Changing an antibody Fv against a Burkholderiaceae glutaredoxin family protein

The target is a glutaredoxin family protein from Burkholderiaceae: MKRASGAPFVLYGRAWCHLCEDMRAELEPIAARHGLGVEWIDIDEDPLLEARYNERVPVLMLDGVELCQYRLDVRAVNAALDAREPRGR

The starting Fv, numbered sequentially along each chain: VH: QVQLVQSGAEVKKPGASVKVSCKASGYNFLRYYIHWVRQAPGQRPEWMGWIYPLDGKTKYSQKFQDRVNLTRDTSASTVFMELINLRFEDTAIYYCIRAGAKIPWGQGTLVTVSS VL: EIVLTQSPLSLPVTLGQPASISCRSSQDLVDSNGNTYLNWFQQRPGQSPRRLIYKVSKRDSGVPDRFSGSGSGTDFTLRISRVEAEDIGVYYCMQDLKYPYTFGQGTRLEIK

Predicted structure:
């Protein structure tokens, strides 16, 4: 599944899902500190996304790689962000 | 295929309580939020709160927080809405609603509060 | 909480003619991605509400294309291009950006 916009983070969720809203709220300040966008995608708008993610939402991707589902895994996010940064000199 | 089937109409006196059931089928009951909304005659619908069946966590509208209690029986795929200390203005149709695609609603349960 | 104000509250129509219903929000309904969380529900007599339109202009599957939504900021419109007999009922705008989720007063669509 391709990223739909230029945003590095993609968060798959659905309407009226508080757990999805919680992950989004927790992720957005982390993403903002690193100058990265978050694309929110409602899986129920696309039958292929619904079939793929179904009851698994919320699901967080960074650069097309799944980092976590259900609850934000801050360690996984930080590790992935560290891997994106050029190493110091 | 998603179905939310609610319990039948209730007639109650002021000061009593009511417990409405909502039996879910056709999907994974544990992984979808269930919201409750009521609609009094001639009034706009009012959101009352939600329950997450997996862990039983709830959130309530401030208006109803002291009088509503949402629970579930995971083995029966059923959620319950209890409203206590009933008043005349609680006369309404009460709906359970599943999160996600199309936002499917139960058929509604009329609760009438009369003396 | 976010207040939604509909107009008109009663809308008599002639079959085959267009109908428009307005909804105004007390604040914008936009999230950080620019999505706007304004929905339209239809309640036919004796039935539960059914969502027609979400995110201002997107139709749910099975909703006829004579229904369309538009708007931005705080002002939104539901339009029926040609009213049919099965369209009779009450229409609500609804926001699901912030708790408590809130509905408009409703617009009763009825035959002249």
């Amino acid at each position: 599944m391709k990223r739909a916009s230029g945003a590095p983070f993609v968060l798959y969720g659905r309407a009226w899902c508080h757990l999805c809203e919680d992950m989004r709220a927790e992720l957005e300040p982390i993403a903002a500190r690193h100058g990265l966008g978050v694309e929110w995608i409602d899986i129920d708008e696309d039958p292929l996304l619904e079939a793929r993610y179904n009851e698994r939402v919320p699901v967080l991707m960074l650069d097309g790689v799944e980092l976590c589902q259900y609850r934000l895994d801050v360690r996984a996010v930080n590790a992935a962000l560290d891997a994106r940064e050029p190493r110091g000199r | 295929q998603v179905q939310l089937v609610q319990s039948g109409a209730e007639v109650k006196k002021p000061g009593a309580s009511v417990k409405v059931s909502c039996k879910a089928s056709g999907y994974n009951f544990l992984r979808y939020y269930i919201h409750w909304v009521r609609q009094a005659p001639g009034q706009r619908p009012e959101w009352m709160g939600w329950i997450y069946p997996l862990d039983g966590k709830t959130k309530y509208s401030q208006k109803f927080q002291d009088r509503v209690n949402l629970t579930r029986d995971t083995s029966a795929s059923t959620v319950f809405m209890e409203l206590i200390n009933l008043r005349f203005e609680d006369t309404a149709i009460y709906y359970c609603i599943r999160a996600g695609a199309k936002i499917p609603w139960g058929q509604g349960t009329l609760v009438t509060v009369s003396s | 909480e976010i207040v939604l104000t509909q107009s008109p509250l009663s809308l008599p129509v002639t079959l085959g003619q267009p109908a428009s219903i307005s909804c105004r929000s007390s604040q914008d309904l936009v999230d950080s991605n620019g999505n706007t969380y304004l929905n339209w529900f239809q309640q036919r007599p004796g039935q539960s509400p059914r969502r027609l339109i979400y995110k201002v202009s997107k139709r749910d599957s099975g909703v006829p294309d004579r229904f369309s939504g538009s708007g931005s900021g705080t002002d939104f419109t539901l339009r029926i291009s040609r009213v049919e007999a099965e369209d009779i009922g009450v229409y609500y705008c609804m926001q699901d950006l912030k708790y408590p989720y809130t509905f408009g007063q409703g617009t009763r669509l009825e035959i002249k």

All structures and binding effects here are predictions from computed models, and none is a measurement.

Step 1. The predicted effect of heavy-chain R31W on binding, judged against the starting baseline, is a large reduction. Arg31, in CDR-H1, hydrogen-bonds to the backbone of target Glu55 and Val57 and lies against Glu55 and Tyr70. With tryptophan, the model cannot place the Fv reliably. A rigid indole is probably a poor substitute for a flexible, positive side chain beside an acidic loop.

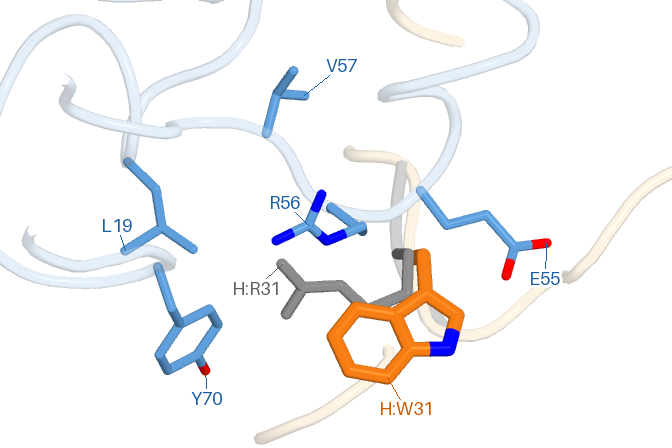
Heavy-chain R31W near target Glu55, Val57 and Tyr70, with the old side chain gray, the new one orange and target residues blue. Only one of the repeated predictions is pictured each time, with dashes for its possible hydrogen bonds; the text goes by what most predictions agree on, which may be fewer bonds.

Step 2. With heavy-chain I103A in place, the Fv is expected to bind much worse. Ile103, in CDR-H3, is among the side chains surrounding Trp16, on a target loop. The alanine variant has no dependable docking arrangement. I suspect that trimming to a methyl removes nonpolar surface the indole needs.

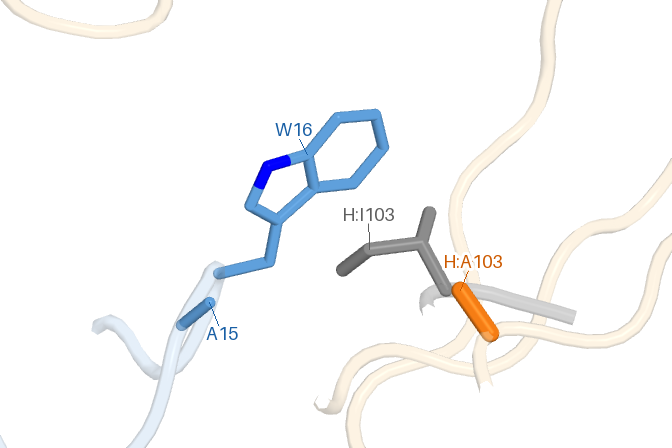
Heavy-chain I103A, laid onto the earlier design's pose, with target Ala15 and Trp16.

Step 3. For heavy-chain H35I, predicted binding deteriorates sharply. His35, in CDR-H1, both touches target Trp16 and hydrogen-bonds to its backbone. Isoleucine cannot make that bond, and the model settles on no convincing complex. This part of the pocket seems to need more than hydrophobic bulk.

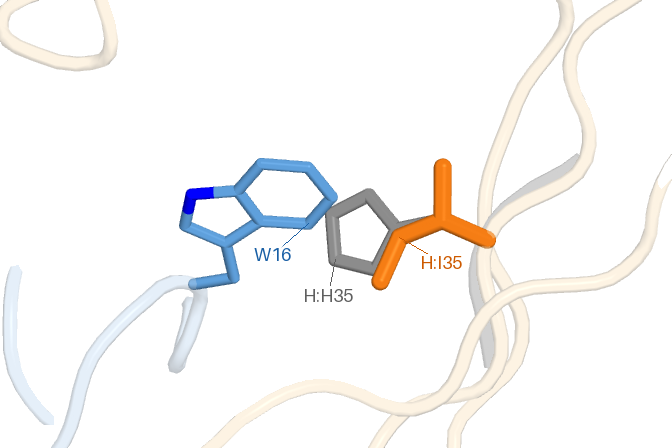
Heavy-chain H35I beside target Trp16.

Step 4. My expectation is that heavy-chain Y32F strengthens binding, and it becomes the baseline. Tyr32, in CDR-H1, rests against target Arg14 and hydrogen-bonds to Arg14 and Asn54. Phenylalanine keeps only the packing, while heavy-chain Arg31 loses touch with target Tyr70. These losses do not explain the gain, though the hydroxyl may cost more to desolvate than its bonds repay.

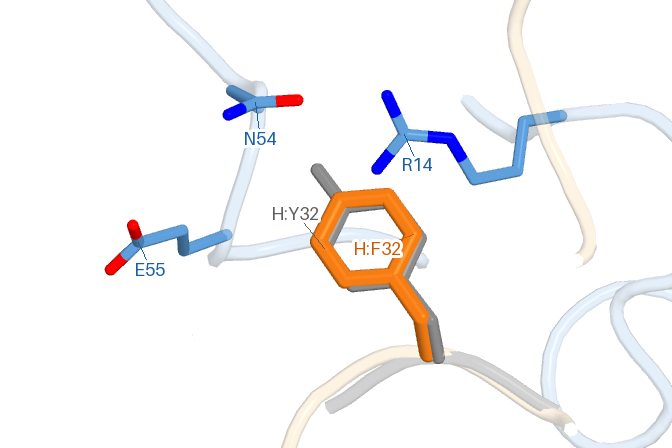
Heavy-chain Y32F with target Arg14, Asn54 and Glu55.

Step 5. With heavy-chain F32R, the modelled Fv binds more loosely than the baseline. Arginine still lies against target Arg14 and restores a hydrogen bond to Asn54, and heavy-chain Arg31 regains target Tyr70. But it brings positive charge close to Arg14, and the repulsion probably outweighs those additions. Phe32 stays.

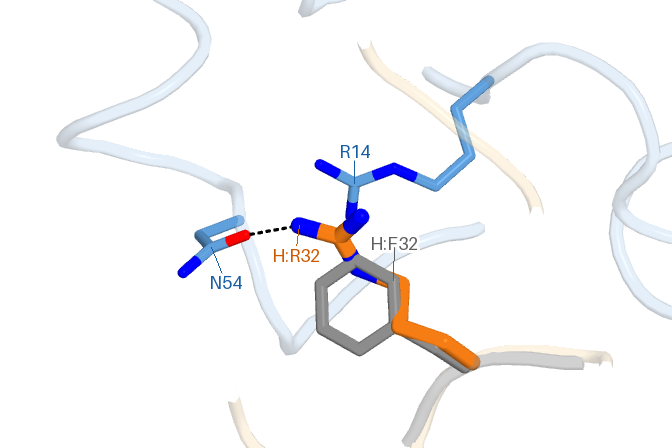
Heavy-chain F32R with target Arg14 and Asn54.

Step 6. Heavy-chain D55N is predicted to disfavor complex formation. In the baseline, Asp55 of CDR-H2 forms a salt bridge with Arg71 on a target loop; asparagine only grazes it. Elsewhere, heavy-chain Arg31 picks up target Tyr70 and light-chain Asp31 stops packing against target Arg24. Since the amide is nearly the same shape as the carboxylate, the missing charge is the likely cause.

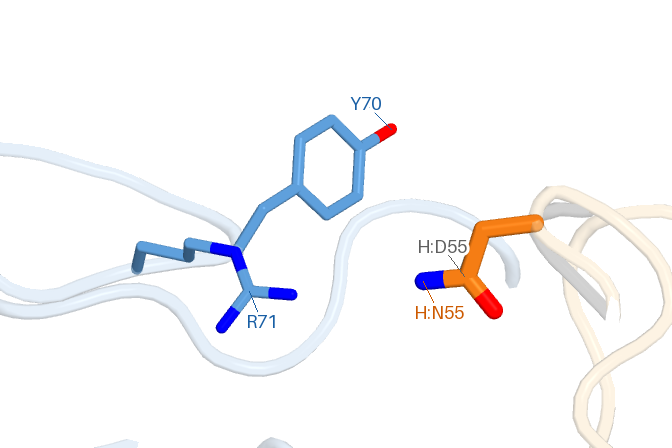
Heavy-chain D55N with target Tyr70 and Arg71.

Step 7. The computed effect of heavy-chain R31F is a large drop in binding. Arg31 now packs against target Glu55, which phenylalanine hardly reaches. Taken with the tryptophan result, this suggests that the site prefers arginine's reach and charge to an aromatic ring.

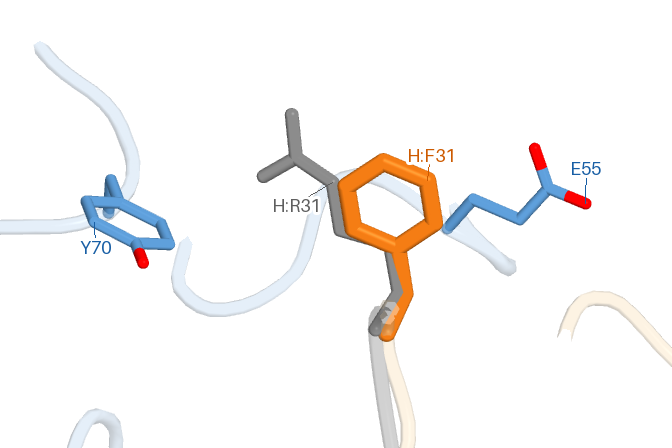
Heavy-chain R31F with target Glu55 and Tyr70.

Step 8. With light-chain S32F, the Fv is expected to bind worse. Ser32, in CDR-L1, hydrogen-bonds to Arg24 and Glu28 on a target helix. Phenylalanine instead lies across them and Val38. Light-chain Asn33 trades its bonds to the target's Val38 and Trp40 backbone for packing on Trp40, and light-chain Asp31 no longer packs against Arg24. Light-chain Tyr37 gains a bond to Arg24 and heavy-chain Arg31 touches target Tyr70, but these apparently cannot offset the disrupted polar network.

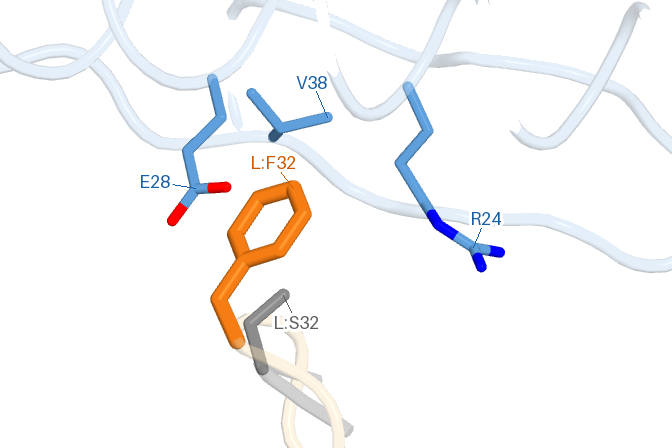
Light-chain S32F with target Arg24, Glu28 and Val38.

Step 9. For light-chain K55E, modelled binding falls steeply. Lys55, in CDR-L2, makes a salt bridge with target Glu45, and the glutamate variant cannot be positioned with confidence. Reversing the charge presumably turns attraction into repulsion at a patch that also holds target Asp42 and Asp44.

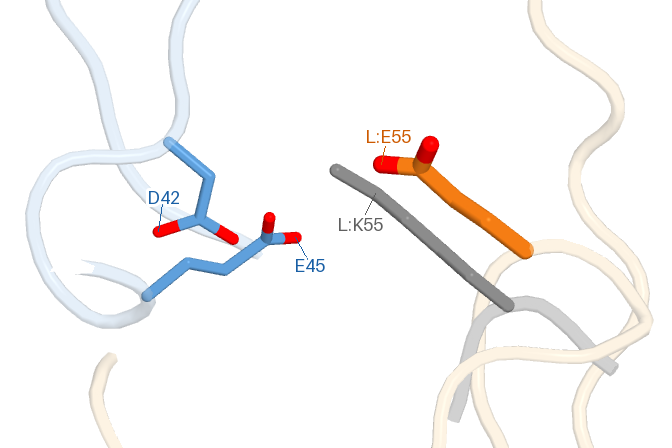
Light-chain K55E with target Asp42 and Glu45.

Step 10. I expect heavy-chain I97L to weaken binding greatly. Both isomers contact target Trp16 from the base of CDR-H3. However, heavy-chain Gly100 loses its backbone bond to target Ala15, and light-chain Asn33 its bond to the target Trp40 backbone. New contacts form between heavy-chain Phe32 and target Glu55, light-chain Lys55 and target Asp42, and light-chain Lys58 and target Glu45. Moving the branch point may shift how the whole Fv sits.

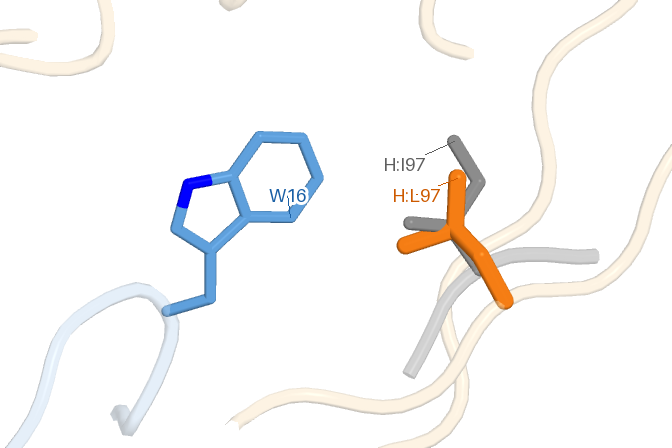
Heavy-chain I97L beside target Trp16.

Step 11. With heavy-chain I103V, the Fv is predicted to bind far more loosely. Valine still touches target Trp16, so the contacts alone do not explain such a loss. Together with the alanine result, it suggests that the pocket needs isoleucine's full length.

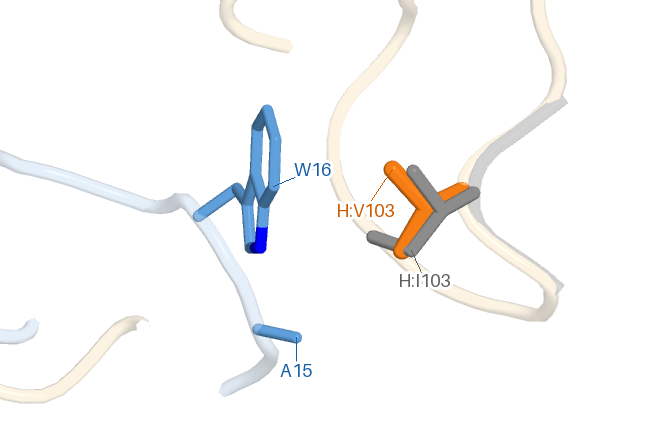
Heavy-chain I103V with target Ala15 and Trp16.

Step 12. Heavy-chain A101K favors complex formation in the model and is carried forward. Ala101, in CDR-H3, touches target Asp44 and hydrogen-bonds to it through its own backbone. Lysine preserves this and extends to target Glu50, adding packing and a salt bridge. The gain probably comes from reaching a previously unused acidic partner.

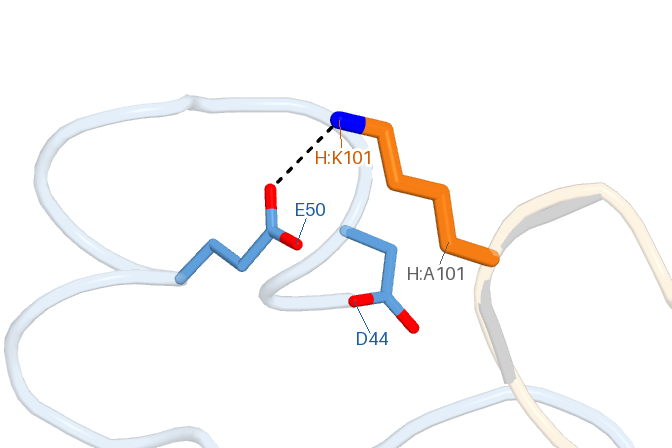
Heavy-chain A101K with target Asp44 and Glu50.

Step 13. The predicted effect of heavy-chain A99N is an improvement, and it joins the baseline. Ala99, in CDR-H3, simply rests against target Trp16. Asparagine keeps that contact and hydrogen-bonds to the backbone of target Ala15 and Trp16. Its compact amide seems well suited to securing the loop that presents the indole.

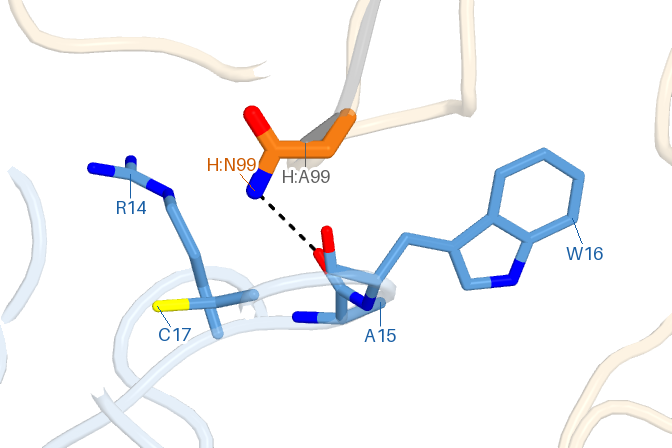
Heavy-chain A99N with target Arg14, Ala15, Trp16 and Cys17.

Step 14. With heavy-chain N28L, the Fv is expected to bind about as well as the baseline. Asn28, in CDR-H1, touches and hydrogen-bonds to target Glu55, whereas leucine only touches it. That bond apparently contributes little, and the baseline keeps Asn28.

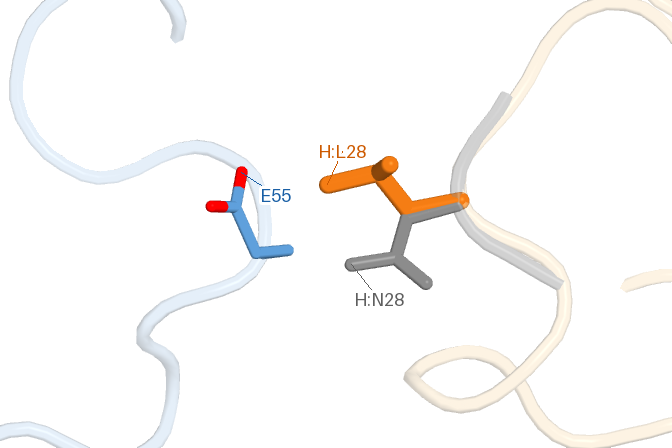
Heavy-chain N28L beside target Glu55.

Step 15. For heavy-chain Y33D, computed binding improves, and the change is kept. Tyr33, in CDR-H1, lies against target Cys17 and His18 and bonds to the Leu19 backbone. Aspartate concentrates on His18, packing against it and bonding to its side chain and backbone. A short carboxylate plausibly suits the start of this helix, where backbone NH groups are exposed. In the heavy chain, Phe32 also gains contact with target Glu55, Tyr52 with His18, and Lys57 forms a salt bridge with target Asp22, while Asn99 loses its bond to the Trp16 backbone. The benefit may be spread across this rearrangement.

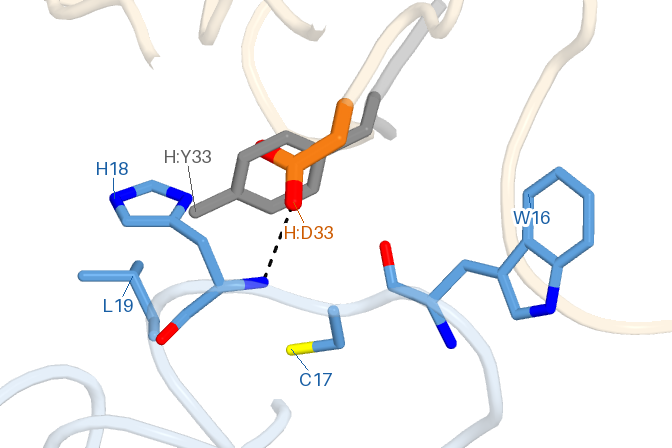
Heavy-chain Y33D with target Trp16, Cys17, His18 and Leu19.

The best design carries heavy-chain Y32F, Y33D, A99N and A101K, and is predicted to bind far better than the start, with a confidently modelled interface: VH: QVQLVQSGAEVKKPGASVKVSCKASGYNFLRFDIHWVRQAPGQRPEWMGWIYPLDGKTKYSQKFQDRVNLTRDTSASTVFMELINLRFEDTAIYYCIRNGKKIPWGQGTLVTVSS VL: EIVLTQSPLSLPVTLGQPASISCRSSQDLVDSNGNTYLNWFQQRPGQSPRRLIYKVSKRDSGVPDRFSGSGSGTDFTLRISRVEAEDIGVYYCMQDLKYPYTFGQGTRLEIK

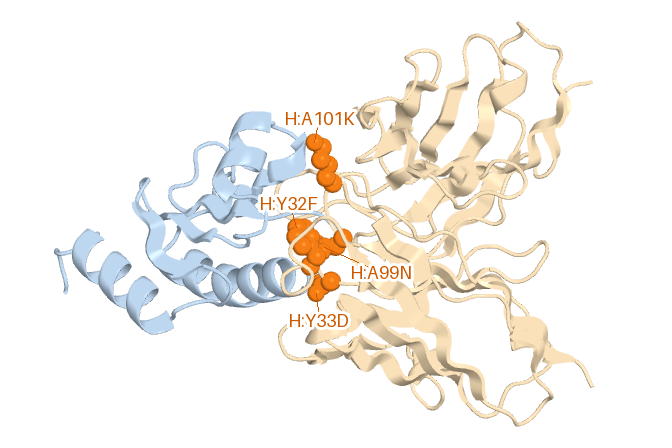
The final complex, with the target pale blue, the Fv pale orange and side chains that differ from the start as orange spheres.

Above all, the predictions favor a close-fitting pocket for target Trp16, lined by heavy-chain His35, Ile97 and Ile103 with light-chain Met94, Asp96 and Tyr101. Even conservative replacement of either isoleucine is costly. Around the pocket, they favor small polar groups that engage the target backbone: heavy-chain Asn99 at Ala15 and Asp33 at His18.

Farther out, they favor complementary charge: heavy-chain Lys101 for target Glu50, light-chain Lys55 for target Glu45, and heavy-chain Asp55 for target Arg71. Heavy-chain Arg31 suits target Glu55, a plain phenyl ring at heavy-chain 32 suits target Arg14, and light-chain Ser32 suits target Arg24 and Glu28. Heavy-chain 28 tolerates asparagine or leucine. The models argue against shrinking or reshaping the Trp16 pocket, removing charge from salt bridges, bringing like charges together, and placing aromatic rings at heavy-chain 31 or light-chain 32.